Designing a minibinder against CheD

The target is the probable chemoreceptor glutamine deamidase CheD, from bacteria.

Target sequence: MPPGIVHTILGSCVAVCLYDPKNKMGGINHYMLPFWNGQGLPSPKYGNIAIEKLYEKLLQNGAEKSKIVSKVFGGGEVIQNMHSHFNIGQRNILVAKELLSELKVPILAQSTGGNLGRKIIFNSGTGEVVQRYVQQSIT

Starting binder sequence: SMSVKEILKEIKKWGKKLYDFILKYDDQGLFKTEEQRQEFKGYYEELKKAYKLLKEKGADDQLEWLPFDIDSFEEILN

The two are predicted to dock like this:
């Protein structure tokens, strides 16, 4: 895969960055819906599908399974005044952690949860991620 | 002719409706019914209109300060 710079803004979305430092190739996804439950067609809009497809894409492009590492960002509760025990951001974080564990891909860094949005910049050639918080509140 | 401030209020309003919808229905799978899809699409179309108005005012740099990206909502529809 050619190296590239990816910018994204994450509210309750989670971004999973995968990188093979030996072969210097990486990829990123992001998703807002945690889990495809078998209804309808599988789609990368679901976290479990998106992460698996990213992992398979890297392997198809020559990444070495034992070298792939990850970084995980996002999953914040970014809308204030929501009085709900439901937390889509937390579920998106859990899907990433569970699936990366199943794939035996270590998480080298993470910035997840909280009440702020994030802007991240990922370099697929180096595996570097730069993050800043977004300070706007929504009421 | 809405001011930039008024347009940003619209963007925040529709963003909240989209998030509220996701929080309410996500455990059932989005979307179980066409009625659910059309409701979500309606909120998304209003958000998209407000984004367009902000861009026409030359103020789309203000979108960087919002804690969401319209493309994430579009992905849910498609």
């Amino acid at each position: 895969m050619p190296p590239g710079i990816v910018h994204t803004i994450l509210g309750s979305c989670v971004a999973v960055c995968l990188y093979d430092p030996k072969n210097k190739m990486g990829g990123i996804n992001h998703y807002m819906l945690p889990f495809w439950n078998g209804q309808g067609l599988p789609s990368p809009k679901y976290g479990n599908i998106a992460i698996e497809k990213l992992y398979e894409k890297l392997l198809q492009n020559g990444a070495e399974k034992s070298k792939i590492v990850s970084k995980v960002f996002g999953g914040g509760e970014v809308i204030q005044n929501m009085h709900s025990h439901f937390n889509i951001g937390q579920r998106n974080i859990l899907v990433a952690k569970e699936l990366l564990s199943e794939l035996k891909v270590p998480i080298l860094a993470q910035s997840t949860g909280g009440n702020l949005g994030r802007k991240i910049i990922f370099n697929s050639g180096t595996g570097e991620v730069v993050q800043r918080y977004v300070q706007q509140s929504i009421t | 002719s809405m001011s930039v401030k008024e347009i940003l209020k619209e963007i925040k309003k529709w963003g909240k409706k989209l998030y509220d919808f996701i929080l309410k229905y996500d455990d059932q799978g989005l979307f179980k019914t066409e009625e659910q899809r059309q409701e979500f699409k309606g909120y998304y179309e209003e958000l998209k209109k407000a984004y367009k108005l902000l861009k026409e005012k030359g103020a789309d740099d203000q979108l960087e300060w919002l804690p969401f990206d319209i493309d994430s909502f579009e992905e849910i529809l498609n």

Every structure and binding outcome here comes from computation, and none has been measured.

Step 1 is I22V, in helix 1 of the binder, where the isoleucine rests against target M32 and I88. If this mutation is made, predicted binding is poorer. No reliable placement on the target emerges, so there are no new contacts to read. Valine is a carbon shorter and may fill this hydrophobic spot less well. The starting design remains the incumbent, the best design so far, on which each step builds.

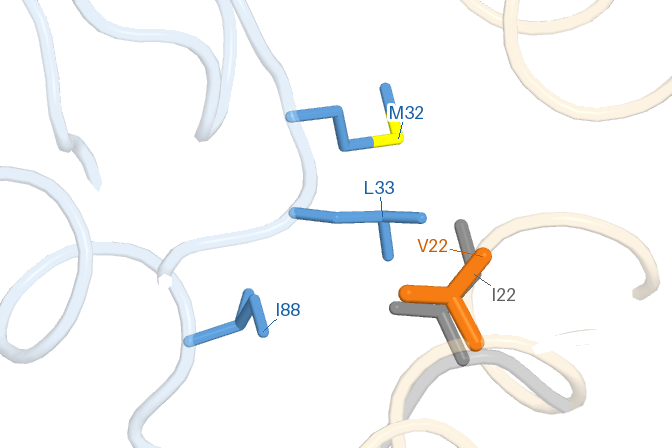
Binder mutation I22V, with the old side chain in gray, the new one in orange, and target M32, L33 and I88 in blue. In every panel, a dashed line is a polar contact in that particular model; the text follows the consensus of the predictions, so the two can differ.

Step 2 is K32N, at a binder loop lysine with no lasting target contact. Following this mutation, predicted binding is reduced. Again the binder cannot be placed with confidence, and the contacts do not explain why. The incumbent stays.

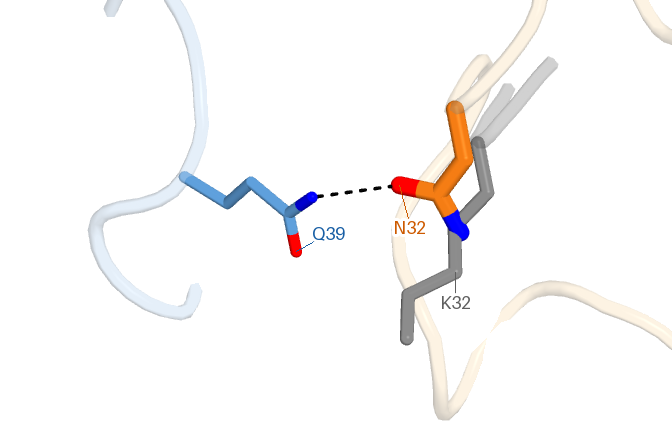
Binder mutation K32N, with target Q39.

Step 3 is D69M, in helix 3, where the aspartate only grazes target I9. In silico, this should raise affinity. The methionine lies against target I79, and the binder shifts. Binder Y19 gains a hydrogen bond to target S12 and contact with target I88, while contacts with target M82, K119 and V78 are lost elsewhere. A hydrophobic side chain probably serves better than a short acid with no partner. D69M joins the incumbent.

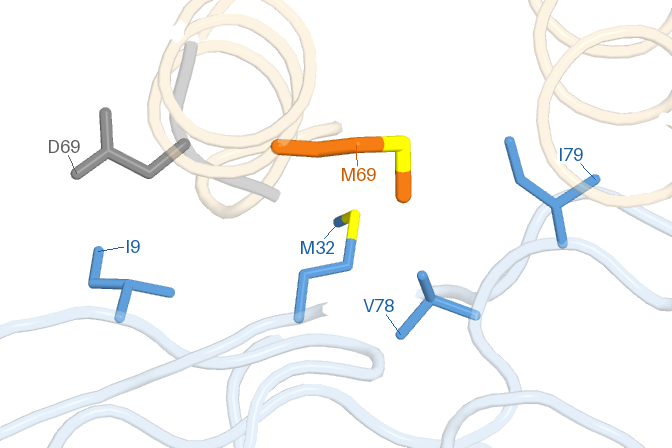
Binder mutation D69M, with target I9, M32, V78 and I79.

Step 4 is K32L+F73L+I76R. Binder K32 brushes target Q39. In helix 3, F73 sits against target M32, while I76 touches target L33 and has a backbone hydrogen bond with target K45. Predicted binding after these mutations: reduced, tentatively. Binder L32 finds no stable partner, L73 still meets target M32, and R76 only skims target K45. Binder L30 also loses target L33, and binder E64 its salt bridge to target R132. Putting a charge beside target L33 is a plausible cause, but it is not tested alone. The set is dropped.

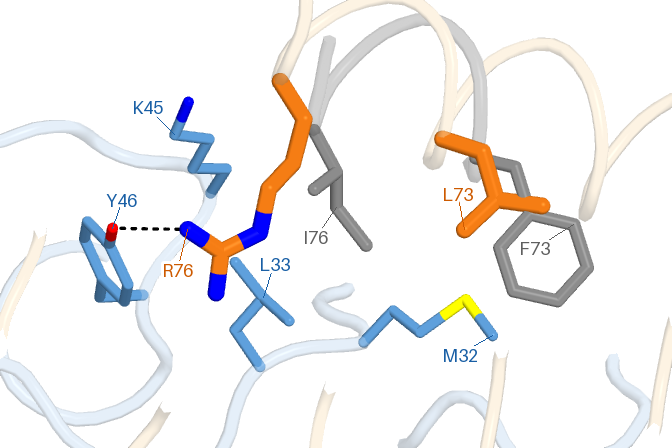
Binder mutations I76R and F73L, with target M32, L33, K45 and Y46.

Step 5 is S1H+I22L+M69E. Binder S1, at the chain's start, has no lasting contact, I22 touches target L33 and I88, and M69 touches target I79. The way I read the prediction, this is a large gain for binding. Binder H1 stays free, and L22 meets target M32 and L33. Binder E69 settles against target G11, S12 and M32 and hydrogen bonds to the backbone and side chain of S12, which loses its bond to binder Y19. Glutamate may reach polar partners that aspartate was too short for, though this step alone cannot divide the credit. All three mutations are carried forward.

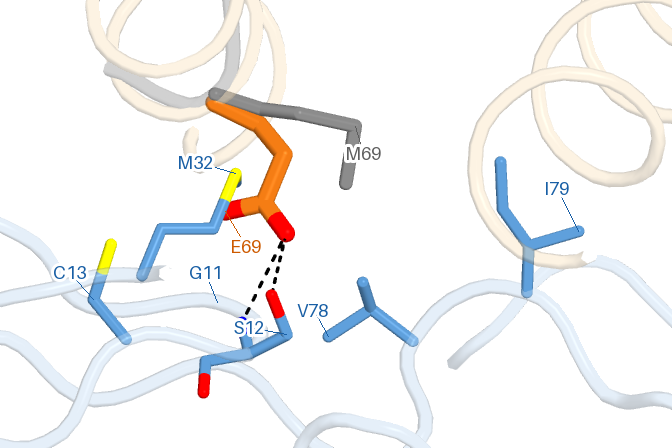
Binder mutation M69E, with target G11, S12, C13, M32, V78 and I79.

Step 6 is Y19K, in helix 1, where the tyrosine lies against target S12, I79 and I88. If this mutation is made, binding is expected to be far poorer. The lysine hydrogen bonds to target S12 but loses both isoleucines. This suggests that the broad ring surface matters, and that a thin, charged chain cannot replace it. The incumbent keeps Y19.

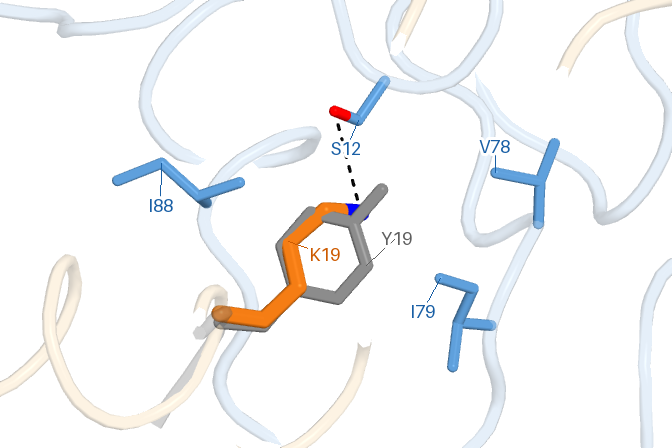
Binder mutation Y19K, with target S12, V78, I79 and I88.

Step 7 is K12S+K16T+L30M. In helix 1, K12 touches target I138 and T139 and hydrogen bonds to the latter's backbone, while K16 grazes target I79. Binder loop residue L30 rests on target L33. Following these mutations, modelled binding is essentially unaltered. The serine keeps target I138 and the hydrogen bond, and the threonine brushes target I79, Q80 and N81. The methionine keeps target L33 and has a backbone hydrogen bond with target Y46. Binder W65 loses target I138, but most roles are preserved, which may explain the tie. The incumbent stays.

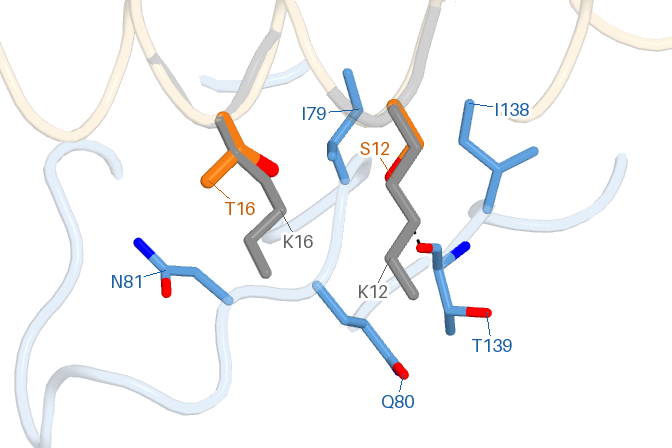
Binder mutations K12S and K16T, with target I79, Q80, N81, I138 and T139.

Step 8 is D26V, in helix 1, where the aspartate forms a salt bridge with target R91. In silico, this should increase affinity. The valine nestles against target L33, P34 and Y46. Binder D27 takes over the salt bridge, and binder Q62 gains a backbone hydrogen bond with target Q135. The likely benefit is that valine covers a hydrophobic patch poorly suited to an acid. D26V enters the incumbent.

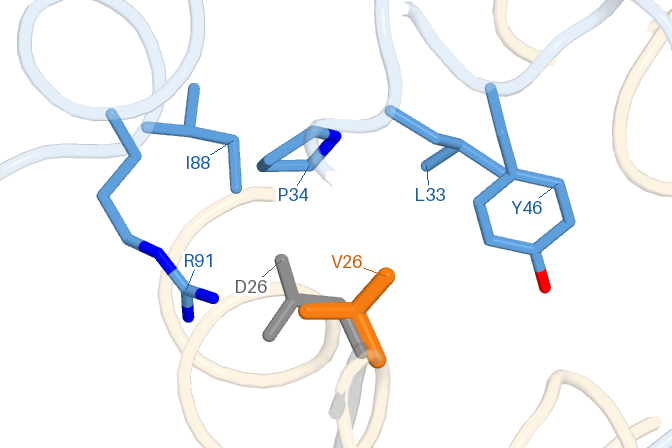
Binder mutation D26V, with target L33, P34, Y46, I88 and R91.

Step 9 is E69M, replacing the glutamate that touches target G11 and M32 and hydrogen bonds to target S12. Computed binding after this mutation: reduced, tentatively. The methionine returns to target I79, and binder Y19 again bonds to target S12, while contacts with target N81, P34 and Q135 are lost elsewhere. This isolates position 69 and suggests that the glutamate's hydrogen bonds supply at least part of the gain in step 5. The incumbent keeps E69.

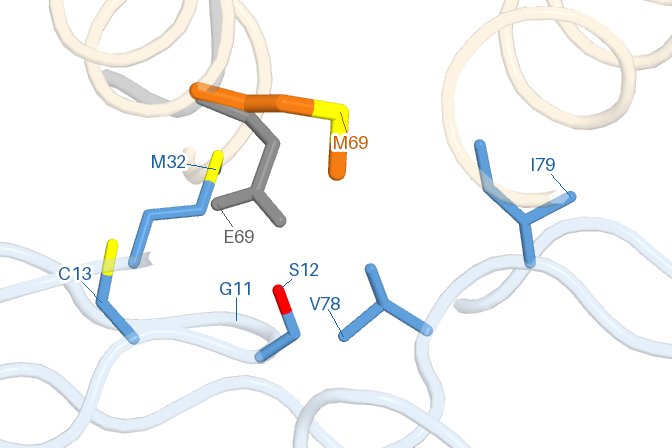
Binder mutation E69M, with target G11, S12, C13, M32, V78 and I79.

Step 10 is F68Y, in helix 3, where the ring leans on target I9. As I read the prediction, this is a non-event for binding. The tyrosine touches target T8 as well as I9. Binder W65 gains a hydrogen bond to the backbone of target Q136, while binder D61 and Q62 lose their backbone bonds with target Q135. Either ring seems to do the same job, and F68 stays.

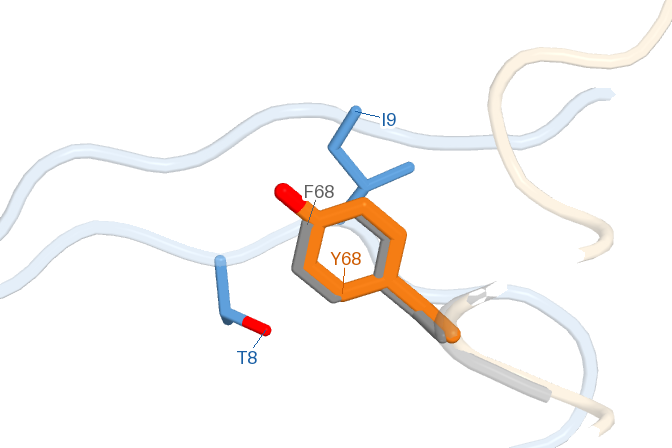
Binder mutation F68Y, with target T8 and I9.

Step 11 is D27N, in helix 1. The aspartate has a salt bridge with target R91 and a backbone hydrogen bond with target N37. If this mutation is made, predicted binding is comparable. Asparagine keeps the backbone bond and loses the bridge, which therefore seems to add little, perhaps because water competes for the charges. The incumbent is unchanged.

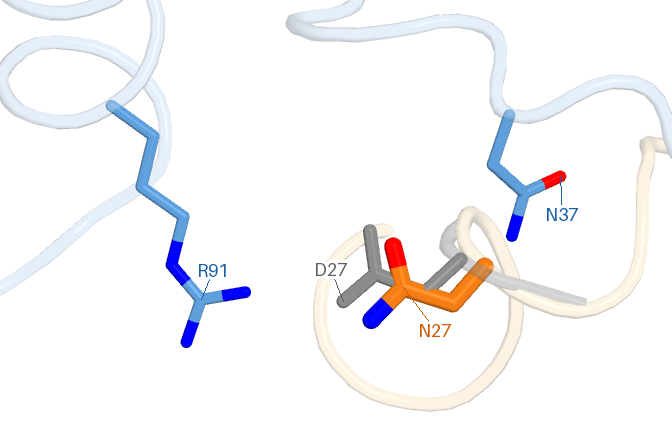
Binder mutation D27N, with target N37 and R91.

Step 12 is H1S, at the binder's first residue, which has no regular partner on the target. Following this mutation, predicted binding is about the same. Serine makes no lasting contact either, and the backbone bonds from binder D61 and Q62 to target Q135 disappear without evident cost. The histidine is thus probably a passenger in step 5, although it stays in the incumbent.

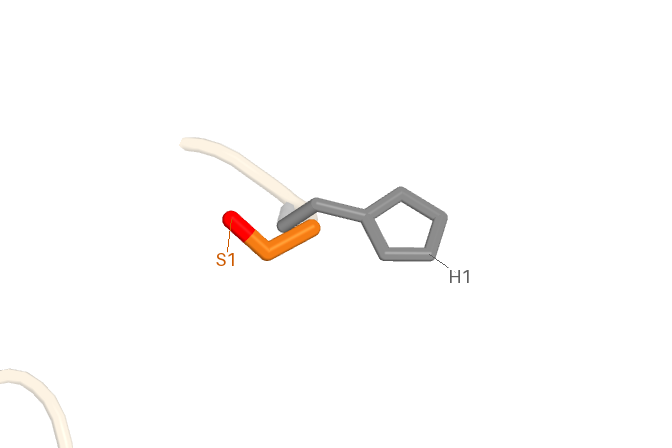
Binder mutation H1S, with no target residue near enough to draw.

Step 13 is E64Q, in the loop before helix 3. The glutamate forms a salt bridge with target R132 and touches target V134. In silico, this should not appreciably alter affinity. Glutamine keeps target V134, but the bridge goes, as do the backbone bonds to target Q135. This charge pair also looks dispensable. The incumbent stays.

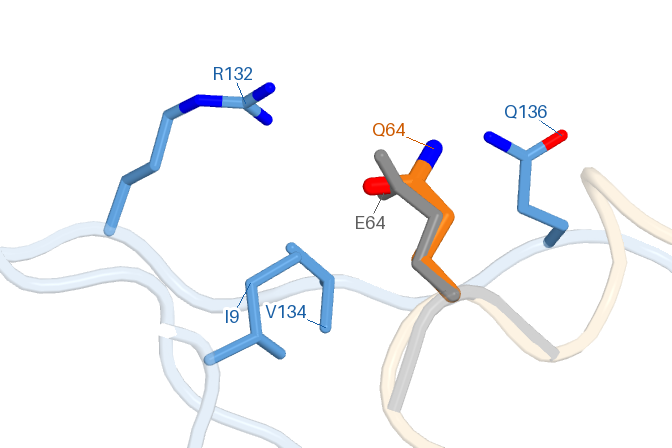
Binder mutation E64Q, with target I9, R132, V134 and Q136.

Step 14 is E75Q, in helix 3, where the glutamate has a backbone hydrogen bond with target K45. Modelled binding after this mutation: unchanged, tentatively. Glutamine rests against that lysine instead, so a negative charge appears unnecessary here. The mutation is not kept.

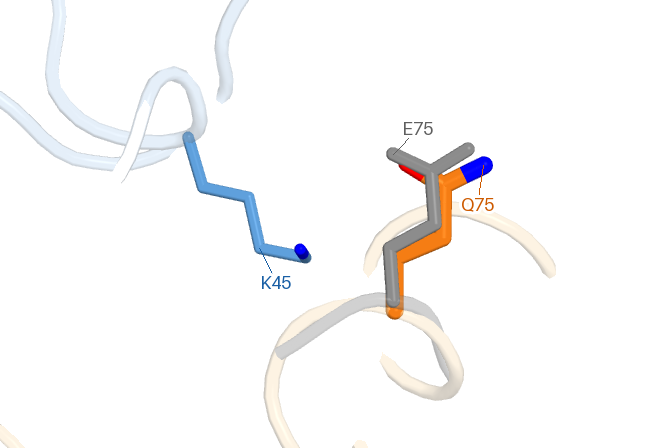
Binder mutation E75Q, with target K45.

Step 15 is H1S+F68S+E69M. Binder H1 is free, F68 touches target I9, and E69 sits against target G11, S12 and M32, hydrogen bonding to the serine. The way I see it, this is a predicted loss for binding. Binder S1 stays free, S68 touches target I9 and bonds to its backbone, and M69 moves to target I79. Binder Y19 regains its bond to target S12, but binder D20 loses target N81 and binder L22 loses target M32. Given step 9, E69M could account for the loss, leaving the effect of F68S unknown. The set is dropped.

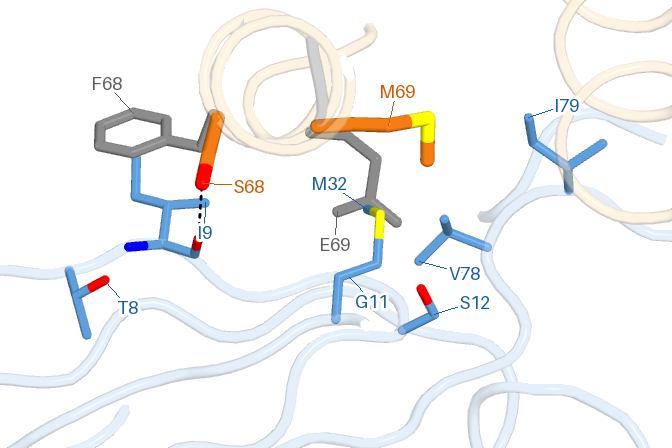
Binder mutations E69M and F68S, with target T8, I9, G11, S12, M32, V78 and I79.

Step 16 is E75D, shortening the helix 3 residue that has a backbone hydrogen bond with target K45. If this mutation is made, binding is expected to be comparable. Aspartate only brushes that lysine, and binder K12 picks up target I79. As in step 14, the hydrogen bond seems to matter little. The incumbent keeps E75.

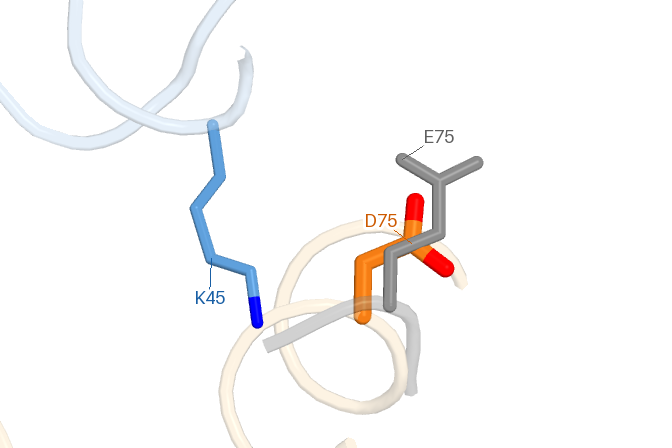
Binder mutation E75D, with target K45.

Step 17 is K12Y+L22I+Q62M. Binder K12 touches target I138 and T139 and bonds to the latter's backbone. Binder L22 sits against target M32, L33 and I88, and binder loop residue Q62 has a backbone bond with target Q135. Following these mutations, predicted binding is greatly reduced. The tyrosine merely grazes target I79, the isoleucine keeps the leucine's partners, and the methionine has no lasting contact. Binder I11 loses target I138, D20 loses target N81, Y19 trades target I88 for M32 and V78, and W65 gains target V134. A bulky ring at binder position 12 may loosen the hold on the target's C-terminal end, but no mutation here is tested alone. The incumbent stays.

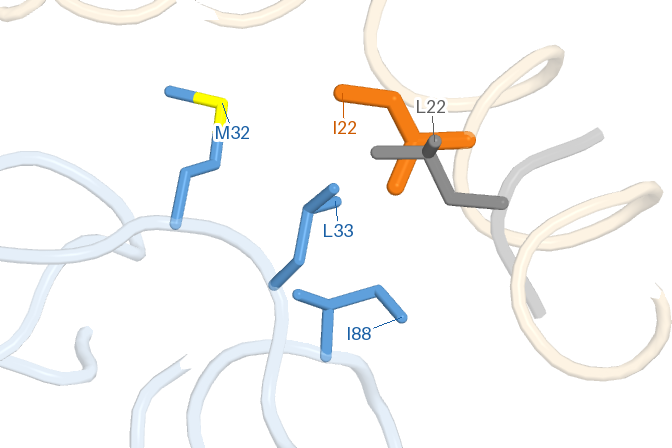
Binder mutation L22I, with target M32, L33 and I88.

The best design overall is the incumbent from step 8, which differs from the start by S1H+I22L+D26V+D69E. It is predicted to bind far better than the start, and its interface is modelled with confidence.

Final binder sequence: HMSVKEILKEIKKWGKKLYDFLLKYVDQGLFKTEEQRQEFKGYYEELKKAYKLLKEKGADDQLEWLPFEIDSFEEILN

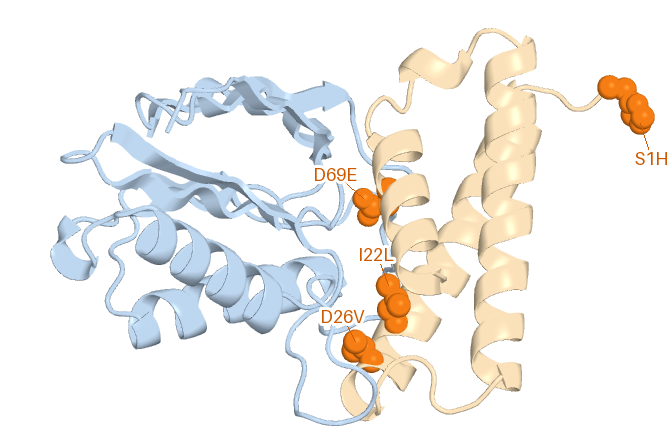
The whole final complex, with the target in pale blue, the binder in pale orange, and side chains that differ from the start as orange spheres.

The predictions favor a binder that covers the hydrophobic surface formed by target M32, L33, P34, Y46, I79 and I88 and offers hydrogen bonds to target S12. Single mutations give the clearest support to three binder positions. Position 19 favors a tyrosine ring over lysine against target I79 and I88. Position 26 favors hydrophobic valine over aspartate. At position 69, methionine beats aspartate, and glutamate, which reaches target S12, beats methionine.

With less certainty, the predictions favor leucine at binder position 22, hydrophobic residues such as phenylalanine and isoleucine at 73 and 76, and a residue at 12, such as lysine or serine, that bonds to the backbone of target T139. They are largely indifferent to histidine or serine at binder position 1, to phenylalanine or tyrosine at 68, and to removing any one of the charges at 27, 64 and 75. They advise against the binder mutations Y19K, I22V and K32N, against trading E69 for methionine and, on the evidence of combined mutations only, against arginine at 76 or tyrosine at 12.